Changes to a minibinder against a Cytobacillus firmus sigma factor

The target is a sigma-70 family RNA polymerase sigma factor from Cytobacillus firmus.

Target sequence: MFKSKEQKFKEIIHLYSNDITRISYSYLKDKELAKDVTQNTFLKAYENFNTIQKKDSIKYWLIRTAVNECKDYLKSSYKKRTTITDEEPLISVELNIDEKFIKQLERTKIRNMLFSIDEKYREILILYYYQDLSLKEISSLLNINENTARTRISRARKVFKEIFDKSGGI

Starting binder sequence: MSEEMKFAAQFILLVLFSSGNYDEKLAEKLLDKFGFSEEEKEEVKKEVLKRYKRKAKDFPEFDQ

Predicted starting complex, target first:
Amino acid sequence: MFKSKEQKFKEIIHLYSNDITRISYSYLKDKELAKDVTQNTFLKAYENFNTIQKKDSIKYWLIRTAVNECKDYLKSSYKKRTTITDEEPLISVELNIDEKFIKQLERTKIRNMLFSIDEKYREILILYYYQDLSLKEISSLLNINENTARTRISRARKVFKEIFDKSGGI
Amino acid sequence: MSEEMKFAAQFILLVLFSSGNYDEKLAEKLLDKFGFSEEEKEEVKKEVLKRYKRKAKDFPEFDQ
């Protein structure tokens, strides 16, 4: 029942590190960058631990933070990398984040299909169907209204279907 | 079989279900490529159907 902050946070990393790496990878298309964003996201979560517990689910907060970091990286015209310090060894321990999801996408050739989809469609499919966020959470995260989110999900499904059919579905 | 593999399969099947591109033969072929046992395939399909029904509430017939 009464766990230390460190013990609670290690459990949070265990529960969500793969989720954060997956969404980051879907934006950045680079395993090492996705790991860097993941580590920085959990560093920020540790620094803000008490605030998070008051307002949002920890899962939503982590996803929002990671998405914002990815979008900031992608807006850079010079492809600047987010610098991640190793001053927070607590976060760098036990991150087994990346390989199984990426390997399964590559095994099924789904990686190529997902990455041929426009980012705004790819992100909303992952947020909605993979991360299982509500329309309200997606609306708040992406700063769009719920009707726009519904329309974008519907269009994203159509785009995915078209690519899936073109590839032969395997 | 890892939770990550189950989640990846569920994601793909959910999108296919929701786009009207689902059929049973396609689902079986995809799940075979993931390497699932027969029991694991049934578990994944059951979870996909459960999630699909829950998410269908976001797209009511009369509010689309």

All complexes are computer models, and the binding outcomes drawn from them are predicted rather than measured.

The first variant, p.Phe7Ile/p.Ala8Gln, alters the binder's first helix, where Phe7 rests against target Tyr130 and Ala8 grazes it. It is predicted to bind more tightly and becomes the template. Ile7 keeps the Tyr130 contact, Gln8 reaches target Thr108, and binder Phe11 trades target Ile126 for Ile110 and Phe160. The helix may sit better on this hydrophobic surface, though neither change is tested alone.

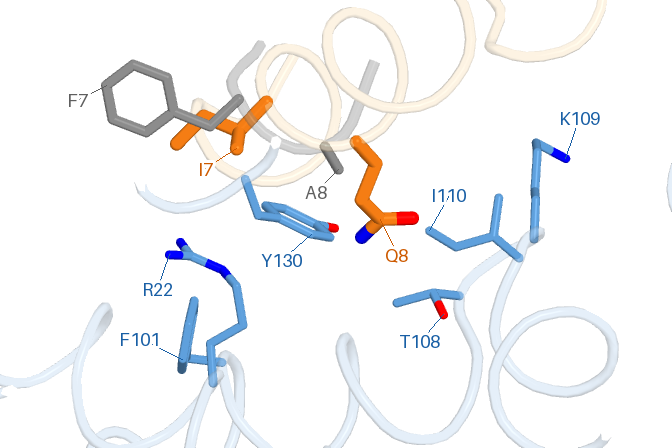
The p.Phe7Ile/p.Ala8Gln site, with old side chains in gray, new ones in orange and target residues, including Thr108, Ile110 and Tyr130, in blue. In every panel, a dashed line is a polar contact in that particular model; the text counts only contacts that most of the models share.

In p.Glu4Asp/p.Phe11Leu, the outgoing Glu4 pairs with target Arg22 and touches Phe101, Gln104 and Tyr130, while Phe11 lies among target Ile110, Leu114, Leu125, Tyr129, Tyr130 and Phe160. Predicted binding is much weaker. Asp4 keeps only the salt bridge and Leu11 only the tyrosines, suggesting that the smaller side chains leave the site underfilled.

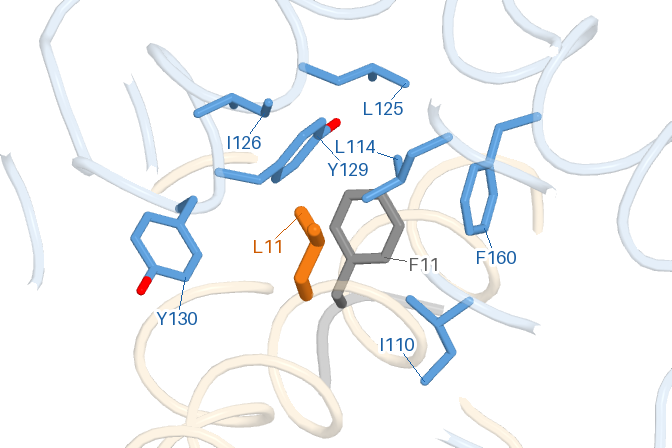
The p.Phe11Leu change with target Ile110, Leu114, Leu125, Tyr129 and Phe160.

Variant p.Ser2Gly/p.Asp58Leu replaces a serine that hydrogen-bonds to target Gln104 and a third-helix aspartate that hydrogen-bonds to target Tyr128 and Arg150 and touches Leu135. It comes out behind in the prediction. Neither new residue holds a contact, so the lost polar anchors are a plausible cause.

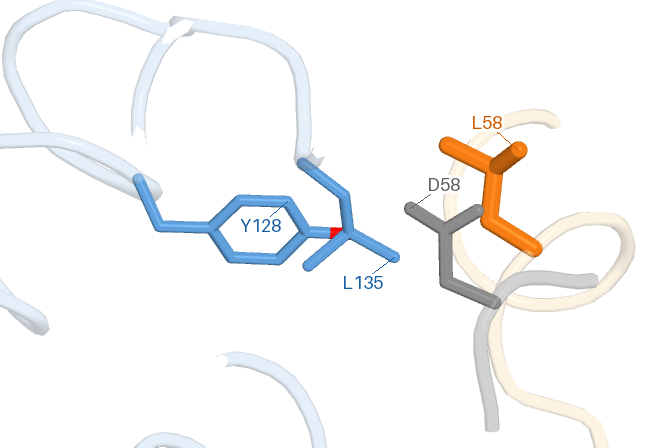
The p.Asp58Leu change beside target Tyr128 and Leu135.

With p.Ile12Ala/p.Val15Ile, the changes fall on Ile12, which meets target Ile110, Phe160 and Phe164, and Val15, which meets Leu125, Tyr129, Arg157 and Phe160. The pair is predicted to be deleterious. Ile15 keeps the same partners, but Ala12 hardly reaches the target, probably leaving a hydrophobic gap.

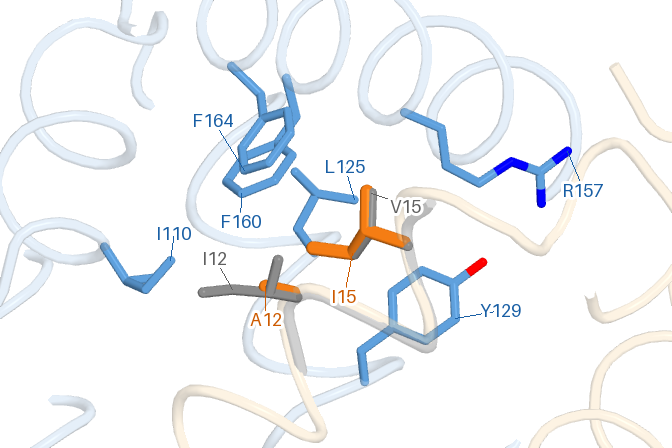
The p.Ile12Ala/p.Val15Ile site with target Ile110, Tyr129, Phe160 and Phe164.

Variant p.Glu4Lys/p.Ile7Gly/p.Phe11Tyr alters the binder's link to target Arg22, Ile7's contact with Tyr130 and the ring in the hydrophobic patch. It is predicted to bind more weakly. Lys4 loses the salt bridge, Gly7 only skims Tyr130, and Tyr11 gives up target Ile110 and Phe160 for Arg22 and Ile126. Charge reversal, a helix-destabilizing glycine and the added hydroxyl could each contribute.

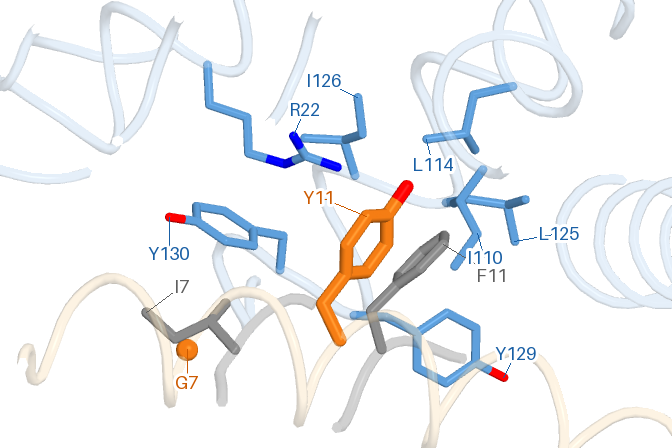
The p.Ile7Gly/p.Phe11Tyr site with target Arg22, Ile110, Ile126 and Tyr130.

In p.Ile12Trp/p.Ser18Met/p.Phe59Tyr, Ile12 starts against target Ile110, Phe160 and Phe164, Ser18 hydrogen-bonds to Tyr129, and the loop residue Phe59 touches Tyr128, Arg150 and Ile153. The variant falls far behind in the prediction. Trp12 leaves both target phenylalanines for Met113 and Ile170, and Met18 loses the hydrogen bond. Tyr59 bonds to the Arg150 backbone but releases Tyr128 and Ile153. The larger side chains appear to fit poorly.

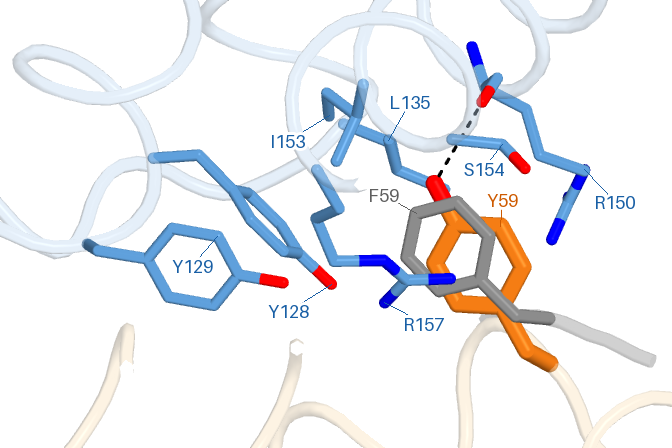
The p.Phe59Tyr change with target Tyr128, Arg150 and Ile153.

Variant p.Ile12Val/p.Lys33Ile shortens the same isoleucine and replaces a second-helix lysine lying against target Ile170. It is predicted to be neutral, and the template stays. Val12 loses Phe164 but keeps Ile110 and Phe160, and Ile33 still meets Ile170, so enough hydrophobic contact seems to survive.

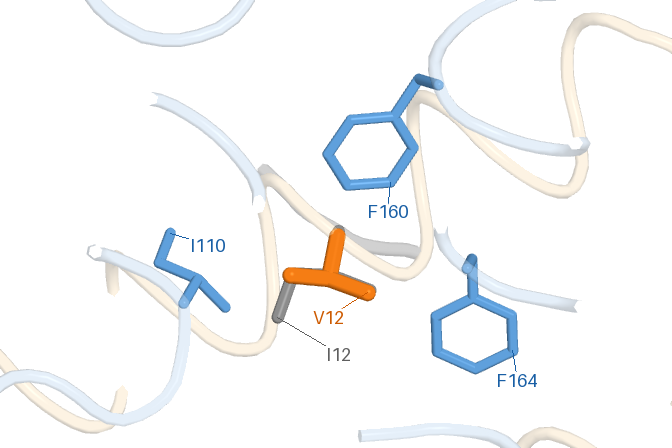
The p.Ile12Val change with target Ile110, Phe160 and Phe164.

In p.Gln8Val/p.Asp58Leu, the residues replaced contact target Thr108 and the Tyr128, Leu135 and Arg150 site, respectively. The combination is predicted to be strongly deleterious. Val8 finds target Phe101, Leu105 and Ile110, but binder Glu4 loses Arg22 and Phe11 loses Ile110 and Leu114. Leu58 again makes no lasting contact, so both ends of the interface probably suffer.

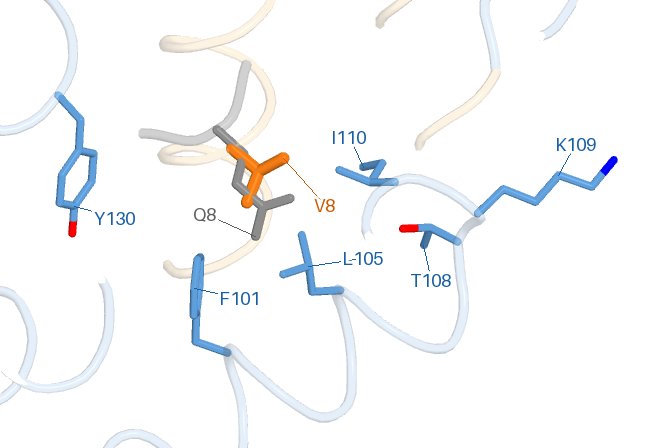
The p.Gln8Val change with target Phe101, Leu105, Thr108 and Ile110.

Variant p.Glu4Leu/p.Leu16Ile/p.Leu26Phe involves the glutamate paired with target Arg22, a leucine against Phe160, Lys161 and Phe164, and a leucine that brushes Phe164. Predicted binding is about the same, and the template is retained. Leu4 lies along target Phe101, Gln104, Leu105 and Thr108, Ile16 keeps its predecessor's partners, and Phe26 engages Phe164. Added nonpolar contact may offset the lost salt bridge.

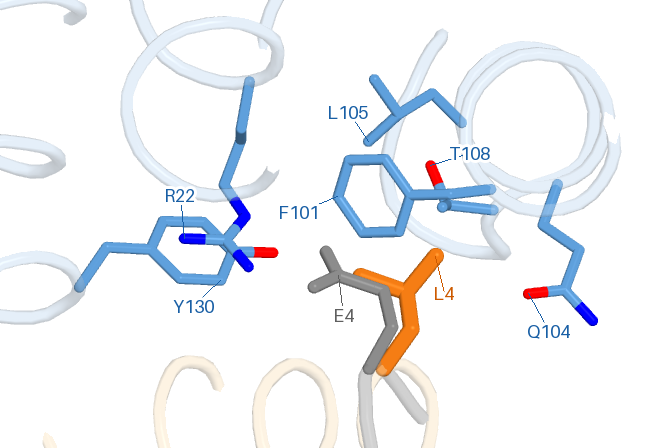
The p.Glu4Leu change with target Arg22, Phe101, Leu105 and Thr108.

Before p.Gln8Arg/p.Leu16Ile/p.Arg51His, Gln8 touches target Thr108, Leu16 touches Phe160, Lys161 and Phe164, and Arg51 hydrogen-bonds to the Tyr129 backbone. This variant comes out ahead in the prediction and becomes the template. Arg8 meets target Ile110, Ile16 disengages and His51 only grazes Asp132. The binder repositions, bringing its Gln10 to target Tyr130 and its Phe11 to Phe164. The new placement may explain the gain better than any single side chain.

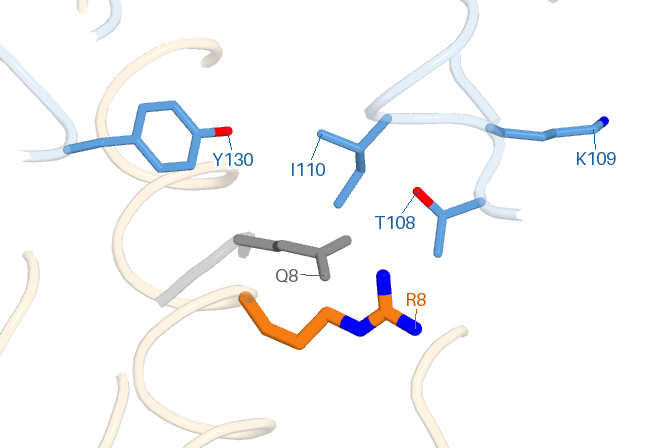
The p.Gln8Arg change with target Thr108, Lys109 and Ile110.

Variant p.Lys6Glu/p.Phe34Gln replaces a lysine salt-bridged to target Asp19 and a phenylalanine at the fringe of Ile170. Binding is predicted to weaken. Glu6 has no stable partner and Gln34 only brushes target Ile110. Putting an acid near Asp19 is a likely cost.

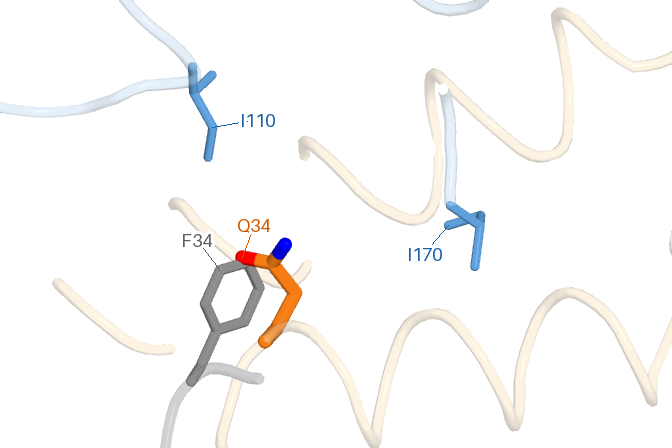
The p.Phe34Gln change with target Ile110 and Ile170.

In p.Ser18Ala/p.Ser19His, both serines lie by target Lys161, the second only marginally in contact. The pair is predicted to be beneficial and is carried forward as the template. Ala18 adds target Phe160, His19 spans Lys161, Phe164 and Ile170, and binder Leu26 and Lys29 also gain Ile170. A small, helix-favoring residue beside a ring seems to suit this largely nonpolar surface.

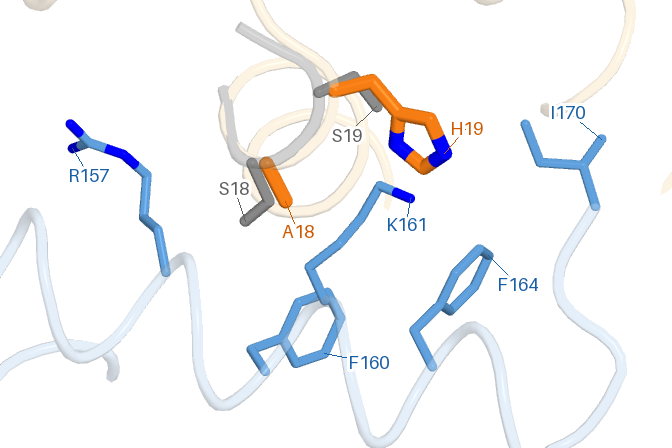
The p.Ser18Ala/p.Ser19His site with target Phe160, Lys161, Phe164 and Ile170.

Variant p.Met5Gln/p.Ile16Leu changes two residues that make no consistent contact in the template. It is predicted to bind far more weakly. Gln5 stays free, while Leu16 regains target Phe160, Lys161 and Phe164. The binder moves, restoring the older contacts of its Glu4 with target Arg22 and its Ile7 with Tyr130, which suggests a return toward the earlier, less favorable placement.

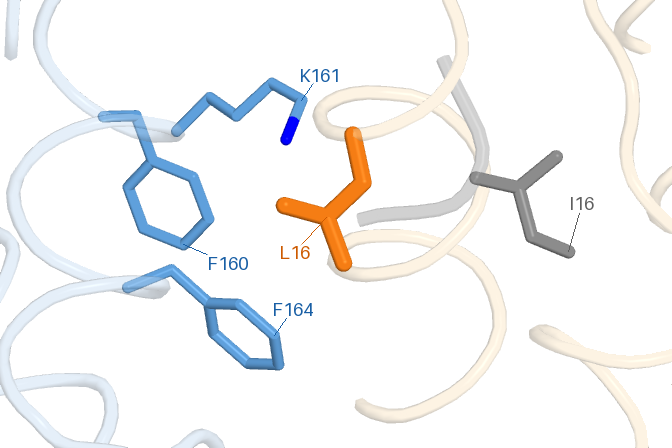
The p.Ile16Leu change with target Phe160, Lys161 and Phe164.

In p.Ile16Leu/p.Ala56Lys/p.Phe62Glu, only the loop residue Phe62 starts in contact, against target Arg157. The prediction puts this variant behind. Leu16 and Lys56 stay off the target, while Glu62 bonds to Ser154 and pairs with Arg157. These exposed polar links may not repay the loss of the ring.

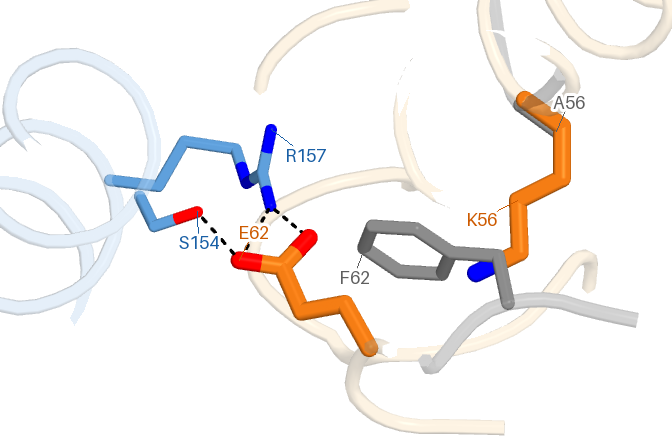
The p.Ala56Lys/p.Phe62Glu site with target Ser154 and Arg157, the old binder overlaid on the new pose.

Variant p.Ile7Glu/p.Arg8Gln replaces Ile7, now against target Arg22, and Arg8, which now lacks a regular partner. It is predicted to be deleterious. Glu7 pairs with Arg22 and Gln8 reaches target Thr108, Lys109 and Ile110, but the binder moves and its Glu3 and Gln10 lose their bonds to Arg22 and Tyr130. The local gains apparently come at the expense of the overall placement.

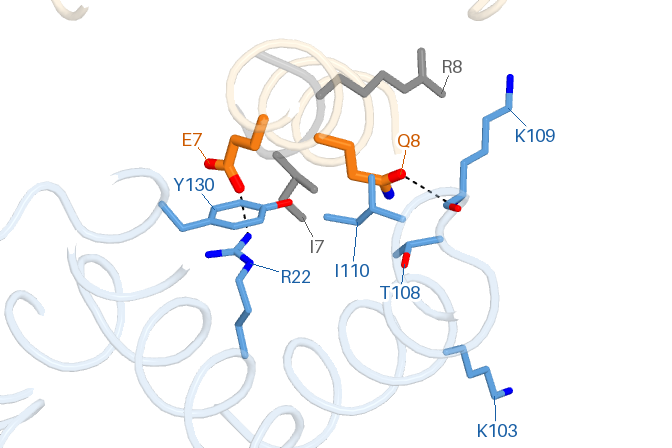
The p.Ile7Glu/p.Arg8Gln site with target Arg22, Thr108, Lys109 and Ile110.

With p.Met5Gln/p.Phe62Glu, the noncontacting methionine and the ring against target Arg157 change together. Weaker binding is predicted. Gln5 remains unengaged and Glu62 again bonds to Ser154 and Arg157, while binder His19 and Leu26 lose target Ile170. The repeat suggests that phenylalanine suits position 62 better, though it is never changed alone.

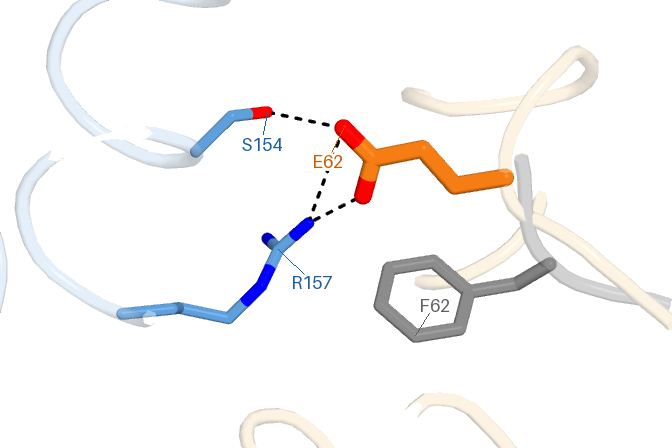
The p.Phe62Glu change with target Ser154 and Arg157, the old binder overlaid on the new pose.

Variant p.Lys55Leu/p.Phe62Gln replaces that ring together with a lysine that hydrogen-bonds to target Tyr128, lies along Tyr128 and Tyr129, and pairs with Asp132. It is predicted to bind much more weakly. Gln62 bonds to Ser154 and Arg157, while Leu55 keeps only nonpolar contact with the tyrosines. Losing the lysine's charged tip probably accounts for part of the drop.

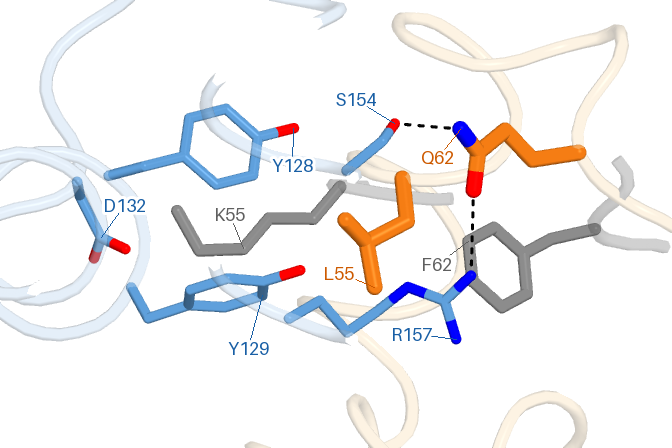
The p.Lys55Leu/p.Phe62Gln site with target Tyr128, Tyr129, Asp132 and Arg157.

In p.Leu26Phe/p.Glu61Leu, Leu26 starts against target Ile170, and Glu61 bonds to Ser154 and pairs with Arg157. This variant comes out behind in the prediction. Phe26 keeps Ile170, but Leu61 leaves the target, making the lost polar links the likelier cause.

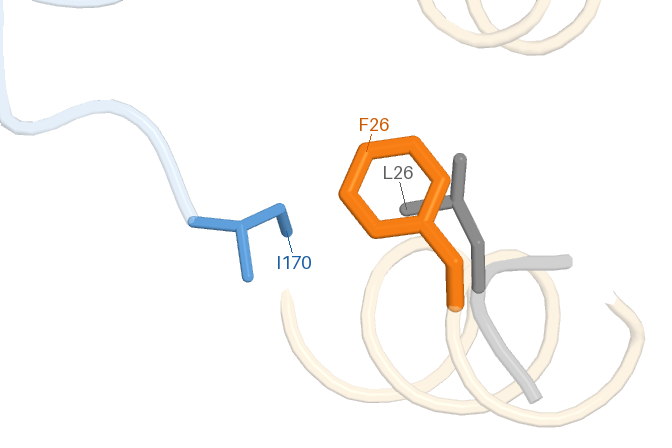
The p.Leu26Phe change beside target Ile170.

The best design overall is the template formed by p.Ser18Ala/p.Ser19His. It carries p.Phe7Ile/p.Ala8Arg/p.Leu16Ile/p.Ser18Ala/p.Ser19His/p.Arg51His relative to the start and is predicted to bind far more tightly, with a confidently modeled interface.

Final binder sequence: MSEEMKIRAQFILLVIFAHGNYDEKLAEKLLDKFGFSEEEKEEVKKEVLKHYKRKAKDFPEFDQ

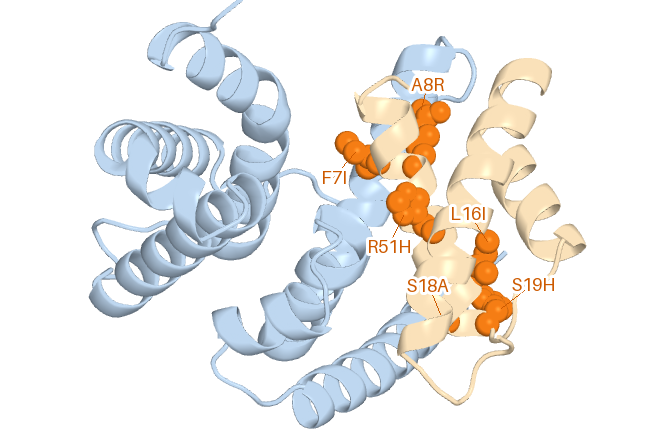
The final complex, with the target in pale blue, the binder in pale orange and side chains that differ from the start as orange spheres.

The predictions favor a hydrophobic first helix, with binder Phe11, Leu14 and Val15 covering target Ile110, Met113, Leu125, Tyr129, Phe160 and Phe164. They also favor a medium-sized branched residue at position 12, and a small residue at 18 beside a histidine at 19 that reaches target Phe164 and Ile170. Arg8 and Ile16 accompany the preferred placement despite making little direct contact.

Around this core, the predictions favor complementary polar groups: binder Lys6 with target Asp19, Lys55 with Asp132, Asp58 with Tyr128, and Glu61 with Ser154 and Arg157. Phenylalanines at binder positions 59 and 62 lie against target Arg157, with Phe59 also covering Tyr128 and Ile153. Because changes always come in groups, individual effects remain inferences. The models nevertheless argue against replacing Phe11, putting alanine or tryptophan at 12, reversing the charge at 6, substituting leucine at 55, 58 or 61, or trading Phe62 for a polar side chain.